The target is a bacterial phosphonoacetate hydrolase.

Target sequence: MSKGRDKHQERHHNLTMFGKDLVRRCGAHCELCDASGESLSIYEVPPVANDPSYEHCLMVCETCKEQVERPKRIDPNHWRCLGTTMWSEVAAAKVSAIVILNHLAIKEPWAQELLEQAYLEPEEAEWVEQWTLGVK

Starting nanobody sequence: EVQLVESGGGLVQPGGSLRLSCAASGFTLRAYLMSWVRQAPGKGLEWIGRILFGGITLYNPSLQSLVTISRDNSKNTLYLQMNSLRAEDTATYYCARLQRSRGGLSYYWGQGTTVTVSS

Computed backbone of the complex, before any changes:
Amino acid sequence: MSKGRDKHQERHHNLTMFGKDLVRRCGAHCELCDASGESLSIYEVPPVANDPSYEHCLMVCETCKEQVERPKRIDPNHWRCLGTTMWSEVAAAKVSAIVILNHLAIKEPWAQELLEQAYLEPEEAEWVEQWTLGVK
Amino acid sequence: EVQLVESGGGLVQPGGSLRLSCAASGFTLRAYLMSWVRQAPGKGLEWIGRILFGGITLYNPSLQSLVTISRDNSKNTLYLQMNSLRAEDTATYYCARLQRSRGGLSYYWGQGTTVTVSS
Repeated sequence: MSKGRDKHQERHHNLTMFGKDLVRRCGAHCELCDASGESLSIYEVPPVANDPSYEHCLMVCETCKEQVERPKRIDPNHWRCLGTTMWSEVAAAKVSAIVILNHLAIKEPWAQELLEQAYLEPEEAEWVEQWTLGVK
Repeated sequence: EVQLVESGGGLVQPGGSLRLSCAASGFTLRAYLMSWVRQAPGKGLEWIGRILFGGITLYNPSLQSLVTISRDNSKNTLYLQMNSLRAEDTATYYCARLQRSRGGLSYYWGQGTTVTVSS
């Protein structure tokens, strides 16, 4: 049994241990777009550490996960919901909303208008600086 | 106390280049949207560009090829690089921080630095 396999299994176990608290926190809604009735999975907001942390995890629907991981296929109309998510009490959701709005603001005036209203704590602003869409 | 202090203005010949600085104190630059705006004599304000939370820059399309906005977080300083200057670029240049206020959103302005393009 290799050390690489042991670390993979331990990492997966740690994410699974977060799952109960994450499901309770999200209330069966996607933490990025607030969709209900869809299958949700854990998305680790970058930067992704070797040891996973609860604070970097979001429960997200497949649509949101696909678009943040493959931003060249992003649908701007899907993300109109970020006007709400940018105020989330879940820091990972708020930070993600700002990073997505940054990406959209290049072509979408409404995204730039939302960013003009945003407020970030210093720690959140630091987190936003640490990643861009499509990076793990 | 929040302060924005622009510097680097002055007289420059047509075709020349100039880099303006905006030193911020009393707040962390990267936590806010920051803009460069200019006002030519007798004219209204003209938006030059903006730097977003993650360092992405947006520009007035008419100026995009002539200007570059950058930020040095370790010095808490915003920059405006201007190239190929013309007489029309004579203006007072301001950096501005977007802030929330009682009536919604407003900008906190620096004092400005004056650029004169003349031979």

Every structure and every shift in binding described here comes from computation, and none has been checked by experiment.

The first variant makes the change F53P in the nanobody's CDR2 (numbering is sequential along each chain), and it is a poorer predicted binder than the starting design, which serves as the baseline. F53 rests against a hydrophobic patch formed by target I98, L115, A118 and L120. With proline there, the binder cannot be placed reliably on the target, probably because so short a side chain leaves the patch uncovered.

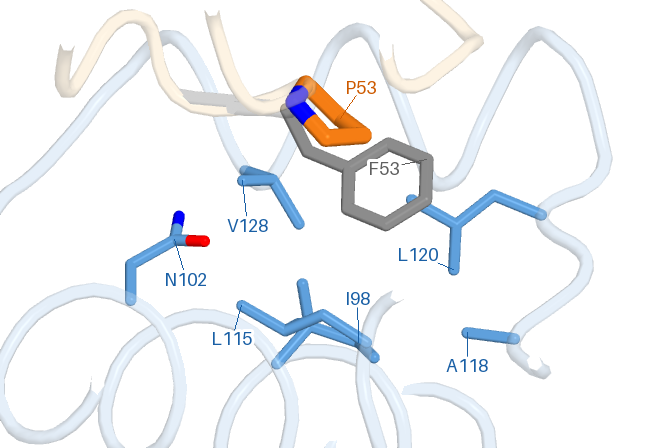
F53P laid onto the earlier design's pose near target I98, L115, A118 and L120, with the old side chain in gray, the new one in orange and target residues in blue. These views use one predicted model apiece and draw its polar contacts as dashes; the text counts only contacts that most of the models share.

With L58Y, also in CDR2, predicted affinity decreases. The leucine touches A105, I106 and Q112 on the target's helical surface. The tyrosine variant has no dependable binding geometry to inspect, but a longer, more rigid side chain may fit poorly in a space that accommodates leucine.

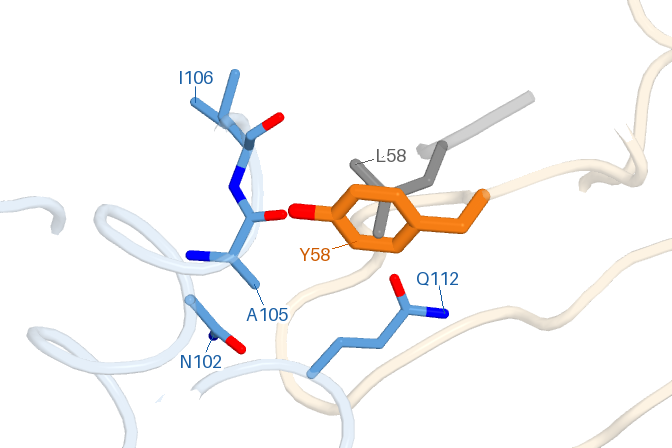
L58Y beside target A105, I106 and Q112.

In CDR3, L98I leaves predicted binding essentially unchanged, and the baseline is kept. L98 lies against target E116, and isoleucine offers the same size and hydrophobicity with different branching. The variant's placement is uncertain, so the similar outcome does not show that the contact survives.

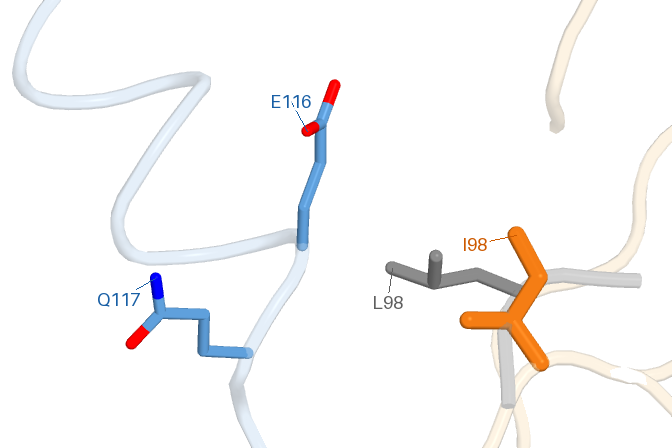
L98I with target E116 and Q117.

F53V is disfavored by the calculation. Valine is hydrophobic, but much smaller than the ring that spans target I98, L115, A118 and L120, and no trustworthy complex emerges. Read alongside the proline result, this suggests that the patch needs reach and surface area as well as nonpolar character.

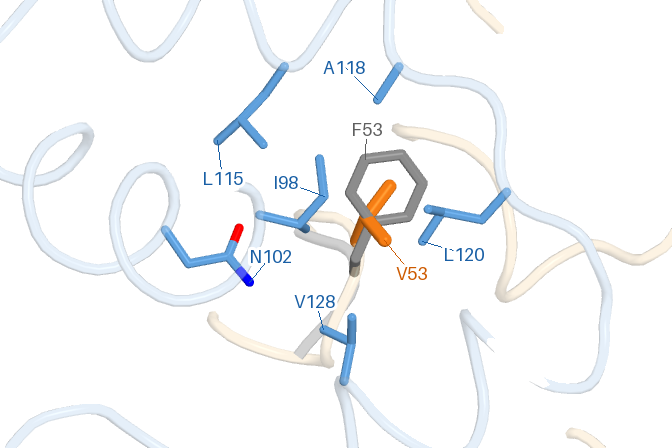
F53V among target I98, L115, A118 and L120.

The change L98R reduces predicted binding. An arginine replacing the leucine next to target E116 might seem to offer a salt bridge, yet the model finds no well-defined arrangement. Binder R50 already pairs with that glutamate, and a second long, positive side chain may crowd the site.

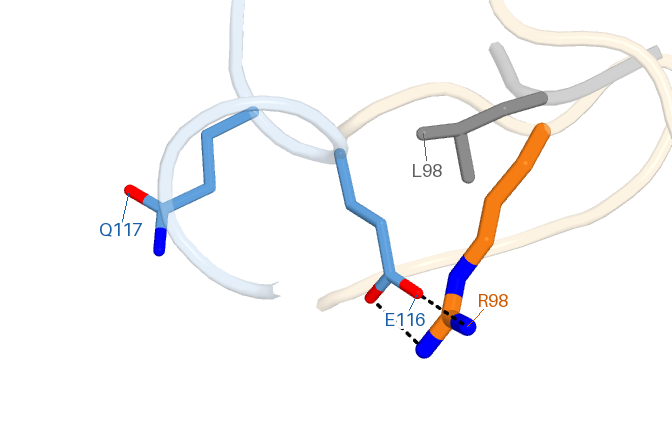
L98R near target E116 and Q117.

At the same position, L98P gives a far better predicted binder and becomes the baseline. Proline touches target E116 as leucine did, and the new contacts appear in CDR1. Binder R30 reaches target A125, binder Y32 meets target Y119, and binder A31 forms a backbone-to-backbone hydrogen bond with target L120. Meanwhile, binder R50 loses its packing against target E116, as does binder L105 against target Q117. Because proline restricts the backbone, a reasonable inference is that it shapes the base of CDR3 in a way that lets CDR1 settle onto the target's loop.

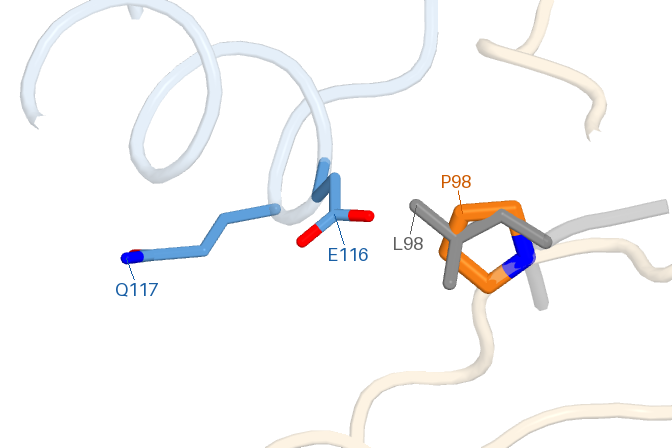
L98P beside target E116 and Q117.

Adding T57A in CDR2 makes no appreciable difference to predicted affinity, and it is not carried forward. Neither threonine nor alanine holds a lasting contact with the target. The neighboring binder residue I56 loses touch with target N102, apparently at little cost.

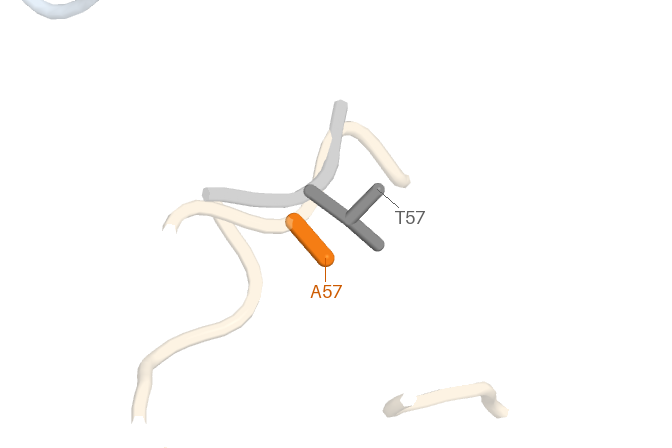
T57A, with no target residue close enough to be drawn.

L58S is computed to be strongly unfavorable. The leucine that meets target A105, I106 and Q112 gives way to a small polar residue, and the binder's position becomes uncertain. Since tyrosine also fares poorly, this site seems to prefer a medium-sized aliphatic side chain.

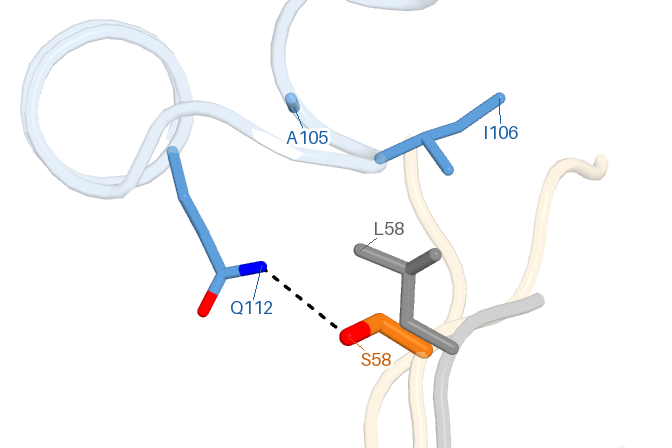
L58S with target A105, I106 and Q112.

The next variant combines Y32H in CDR1 with F53Y in CDR2, and predicted affinity decreases sharply. Histidine fails to hold the contact that Y32 makes with target Y119, and the backbone hydrogen bond between binder A31 and target L120 disappears. Y53 still covers the hydrophobic patch and gains a hydrogen bond to the backbone of target L115, but lacks the one that the F53 backbone makes to target N102. Either a loosened CDR1 or a hydroxyl in nonpolar surroundings could be responsible, and this variant cannot separate them.

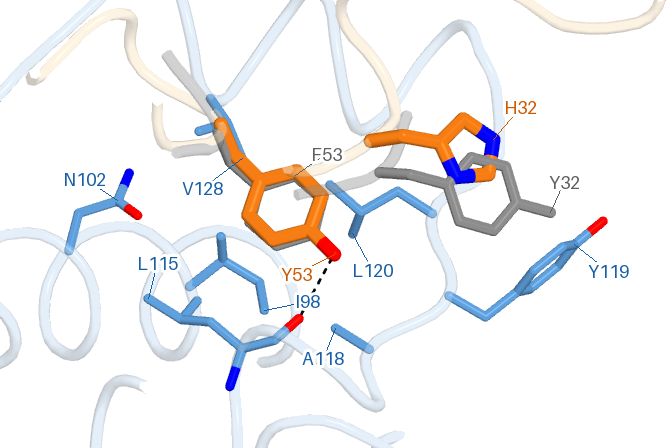
Y32H and F53Y near target I98, N102, L115, Y119 and L120.

With P98F, predicted binding is greatly reduced. Phenylalanine still touches target E116, and binder R50 regains its packing there. However, two other CDR3 residues let go of that glutamate: L105 loses its contact and Y107 its hydrogen bond. This fits the idea that position 98 matters more for how it arranges the loop than for what it touches.

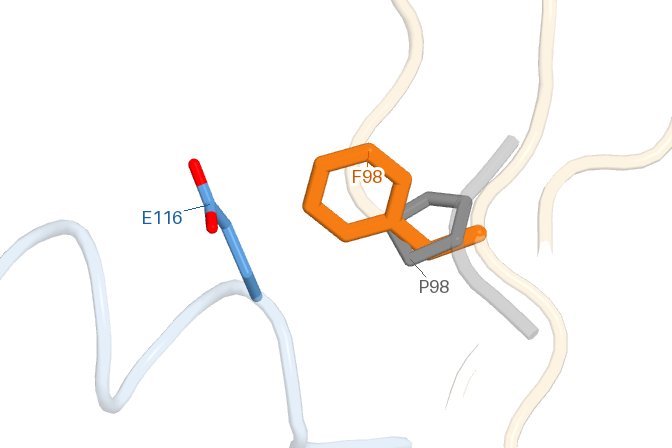
P98F next to target E116.

Pairing R30S with P98I yields a much poorer predicted binder. In the baseline, binder R30 lies along target A125 and E126 and forms a salt bridge with target E129, while binder P98 meets target E116. Serine cannot supply the charge, isoleucine lacks proline's backbone constraint, and the resulting complex is too uncertain to interpret. Isoleucine earlier only matched leucine, so losing proline could explain much of the drop, leaving the cost of R30S unknown.

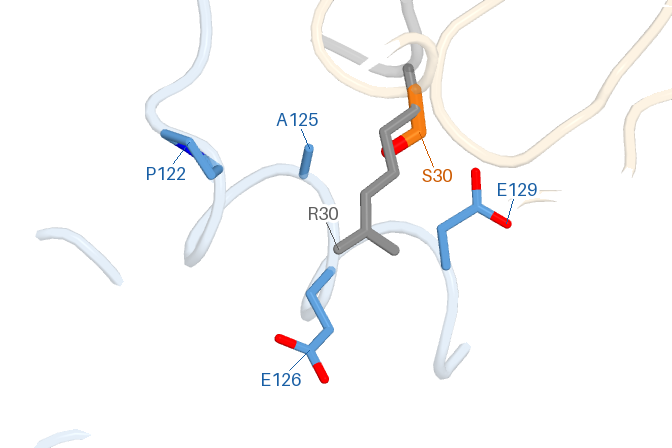
R30S beside target A125, E126 and E129.

The calculation strongly disfavors F53G. Glycine removes the entire side chain from the patch of target I98, L115, A118 and L120 and makes the backbone more flexible. No reliable placement is found. Proline, valine and glycine differ widely in backbone preference, so their shared lack of bulk is the simplest explanation for all three outcomes.

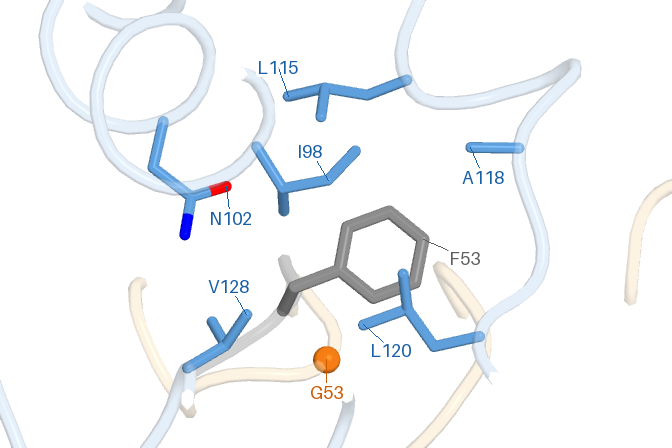
F53G laid onto the earlier design's pose, with target I98, L115, A118 and L120.

In CDR1, A31K causes a large decrease in predicted affinity. The lysine reaches target P122, but the backbone hydrogen bond to target L120 is lost, along with the contact between binder R30 and target A125. A long side chain probably keeps the two backbones from approaching closely, which a new side-chain contact does not make up for.

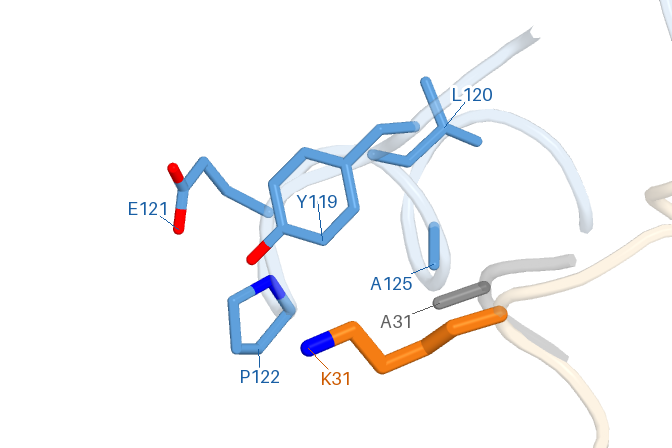
A31K near target L120, P122 and A125.

L33Y is also a far poorer predicted binder than the baseline. Tyrosine contacts target L115 and E116 just as leucine does, so the local partners do not explain the result. Farther along CDR1, however, A31 loses its hydrogen bond to target L120 and R30 no longer touches target A125. The larger ring may push this loop out of position.

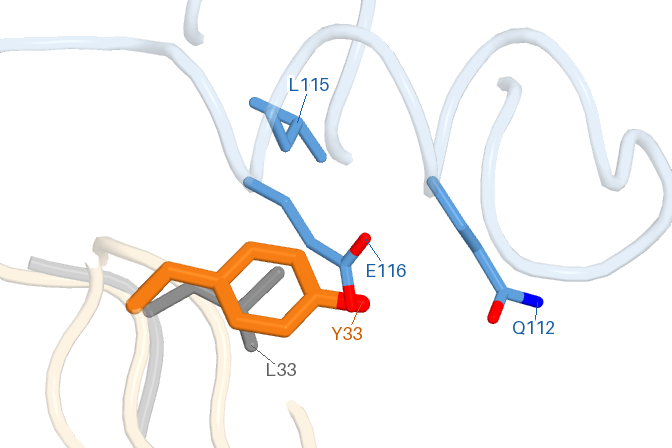
L33Y with target Q112, L115 and E116.

With Y32I, predicted binding is improved, and this variant becomes the baseline, retaining P98. Isoleucine keeps the contact with target Y119, and binder A31 now nestles against target L120 in addition to hydrogen bonding with it. An aromatic ring is evidently unnecessary at position 32. A compact hydrophobic side chain may hold Y119 while allowing CDR1 to sit closer.

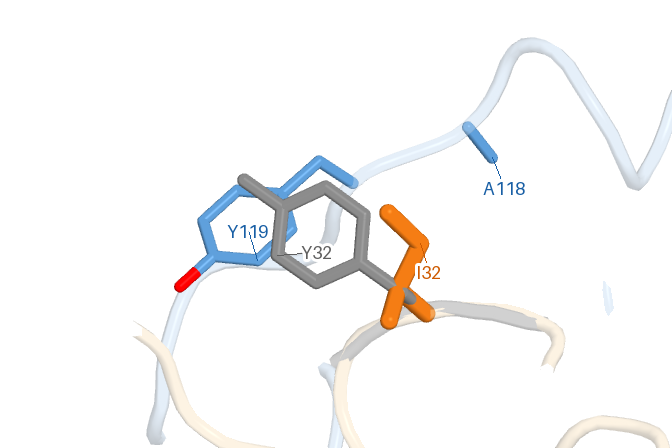
Y32I beside target A118 and Y119.

A31S is computed to be about neutral, so alanine stays. Serine preserves the contact with target Y119 and the backbone pairing with target L120, while trading alanine's packing against L120 for another hydrogen bond to its backbone. The gain and loss may roughly cancel. Compared with lysine, the result suggests that small size is what this position needs.

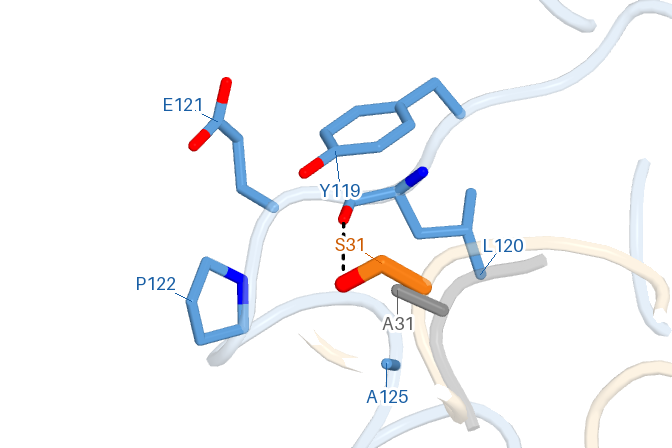
A31S next to target Y119 and L120.

When T28A and L33I are made together in CDR1, predicted affinity increases, and both changes are kept. Position 28 only grazes target Y119, whether threonine or alanine. I33 meets target L115 and E116 as leucine did, and binder A31 gives up its packing against target L120. These contacts do not explain the improvement, and neither change can be credited on its own.

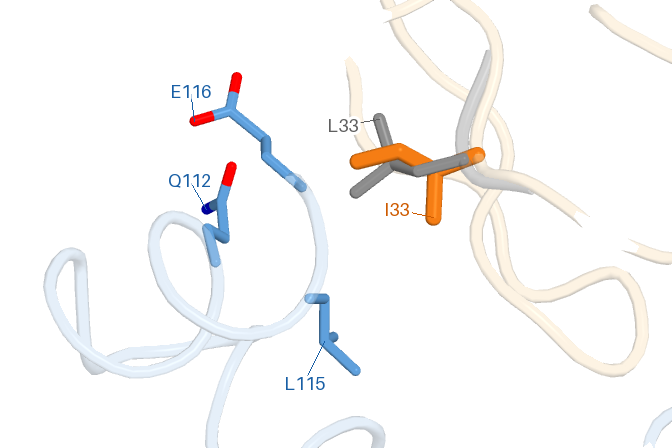
L33I with target Q112, L115 and E116.

This last variant is the best design overall. It carries T28A, Y32I, L33I and L98P, and is a far better predicted binder than the starting nanobody.

Final sequence: EVQLVESGGGLVQPGGSLRLSCAASGFALRAIIMSWVRQAPGKGLEWIGRILFGGITLYNPSLQSLVTISRDNSKNTLYLQMNSLRAEDTATYYCARPQRSRGGLSYYWGQGTTVTVSS

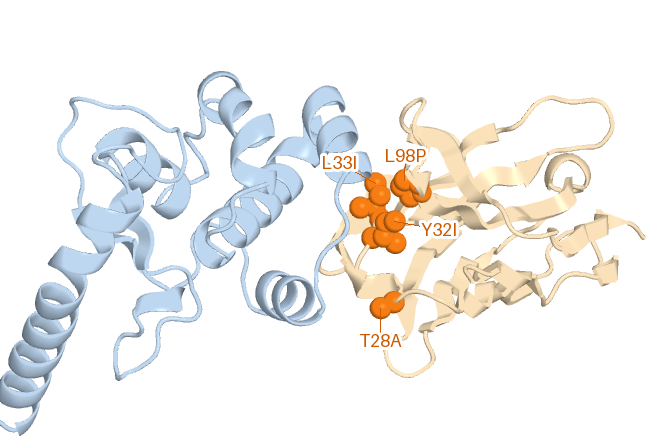
The whole final complex, with the target in pale blue, the binder in pale orange and the side chains that differ from the start as orange spheres.

Against this target, the predictions favor a binder whose hydrophobic side chains are closely matched in size to the surface. In CDR2, that means phenylalanine at 53 to cover target I98, L115, A118 and L120, and leucine at 58 against target I106 and Q112. In CDR1, they favor a small residue at 31, alanine or serine, whose backbone can pair with target L120. Beside it belong isoleucine at 32 against target Y119 and an aliphatic residue, isoleucine or leucine, at 33 against target L115 and E116.

Two target glutamates organize the polar side of the modelled interface. E116 takes a salt bridge from binder R50 and a hydrogen bond from binder Y107, while E129 takes salt bridges from binder R30 and framework R71 and a hydrogen bond from framework N73. None of these binder residues is tested alone, so their importance is inferred from the structure. At binder position 98, next to E116, proline is strongly preferred, probably for its effect on loop shape.

The predictions argue against shrinking F53, putting serine or tyrosine at 58, lysine at 31 or tyrosine at 33, and placing arginine or phenylalanine at 98. They also favor protecting the backbone hydrogen bond to target L120, since the variants seen to lose it are all much poorer predicted binders, even when they gain another contact.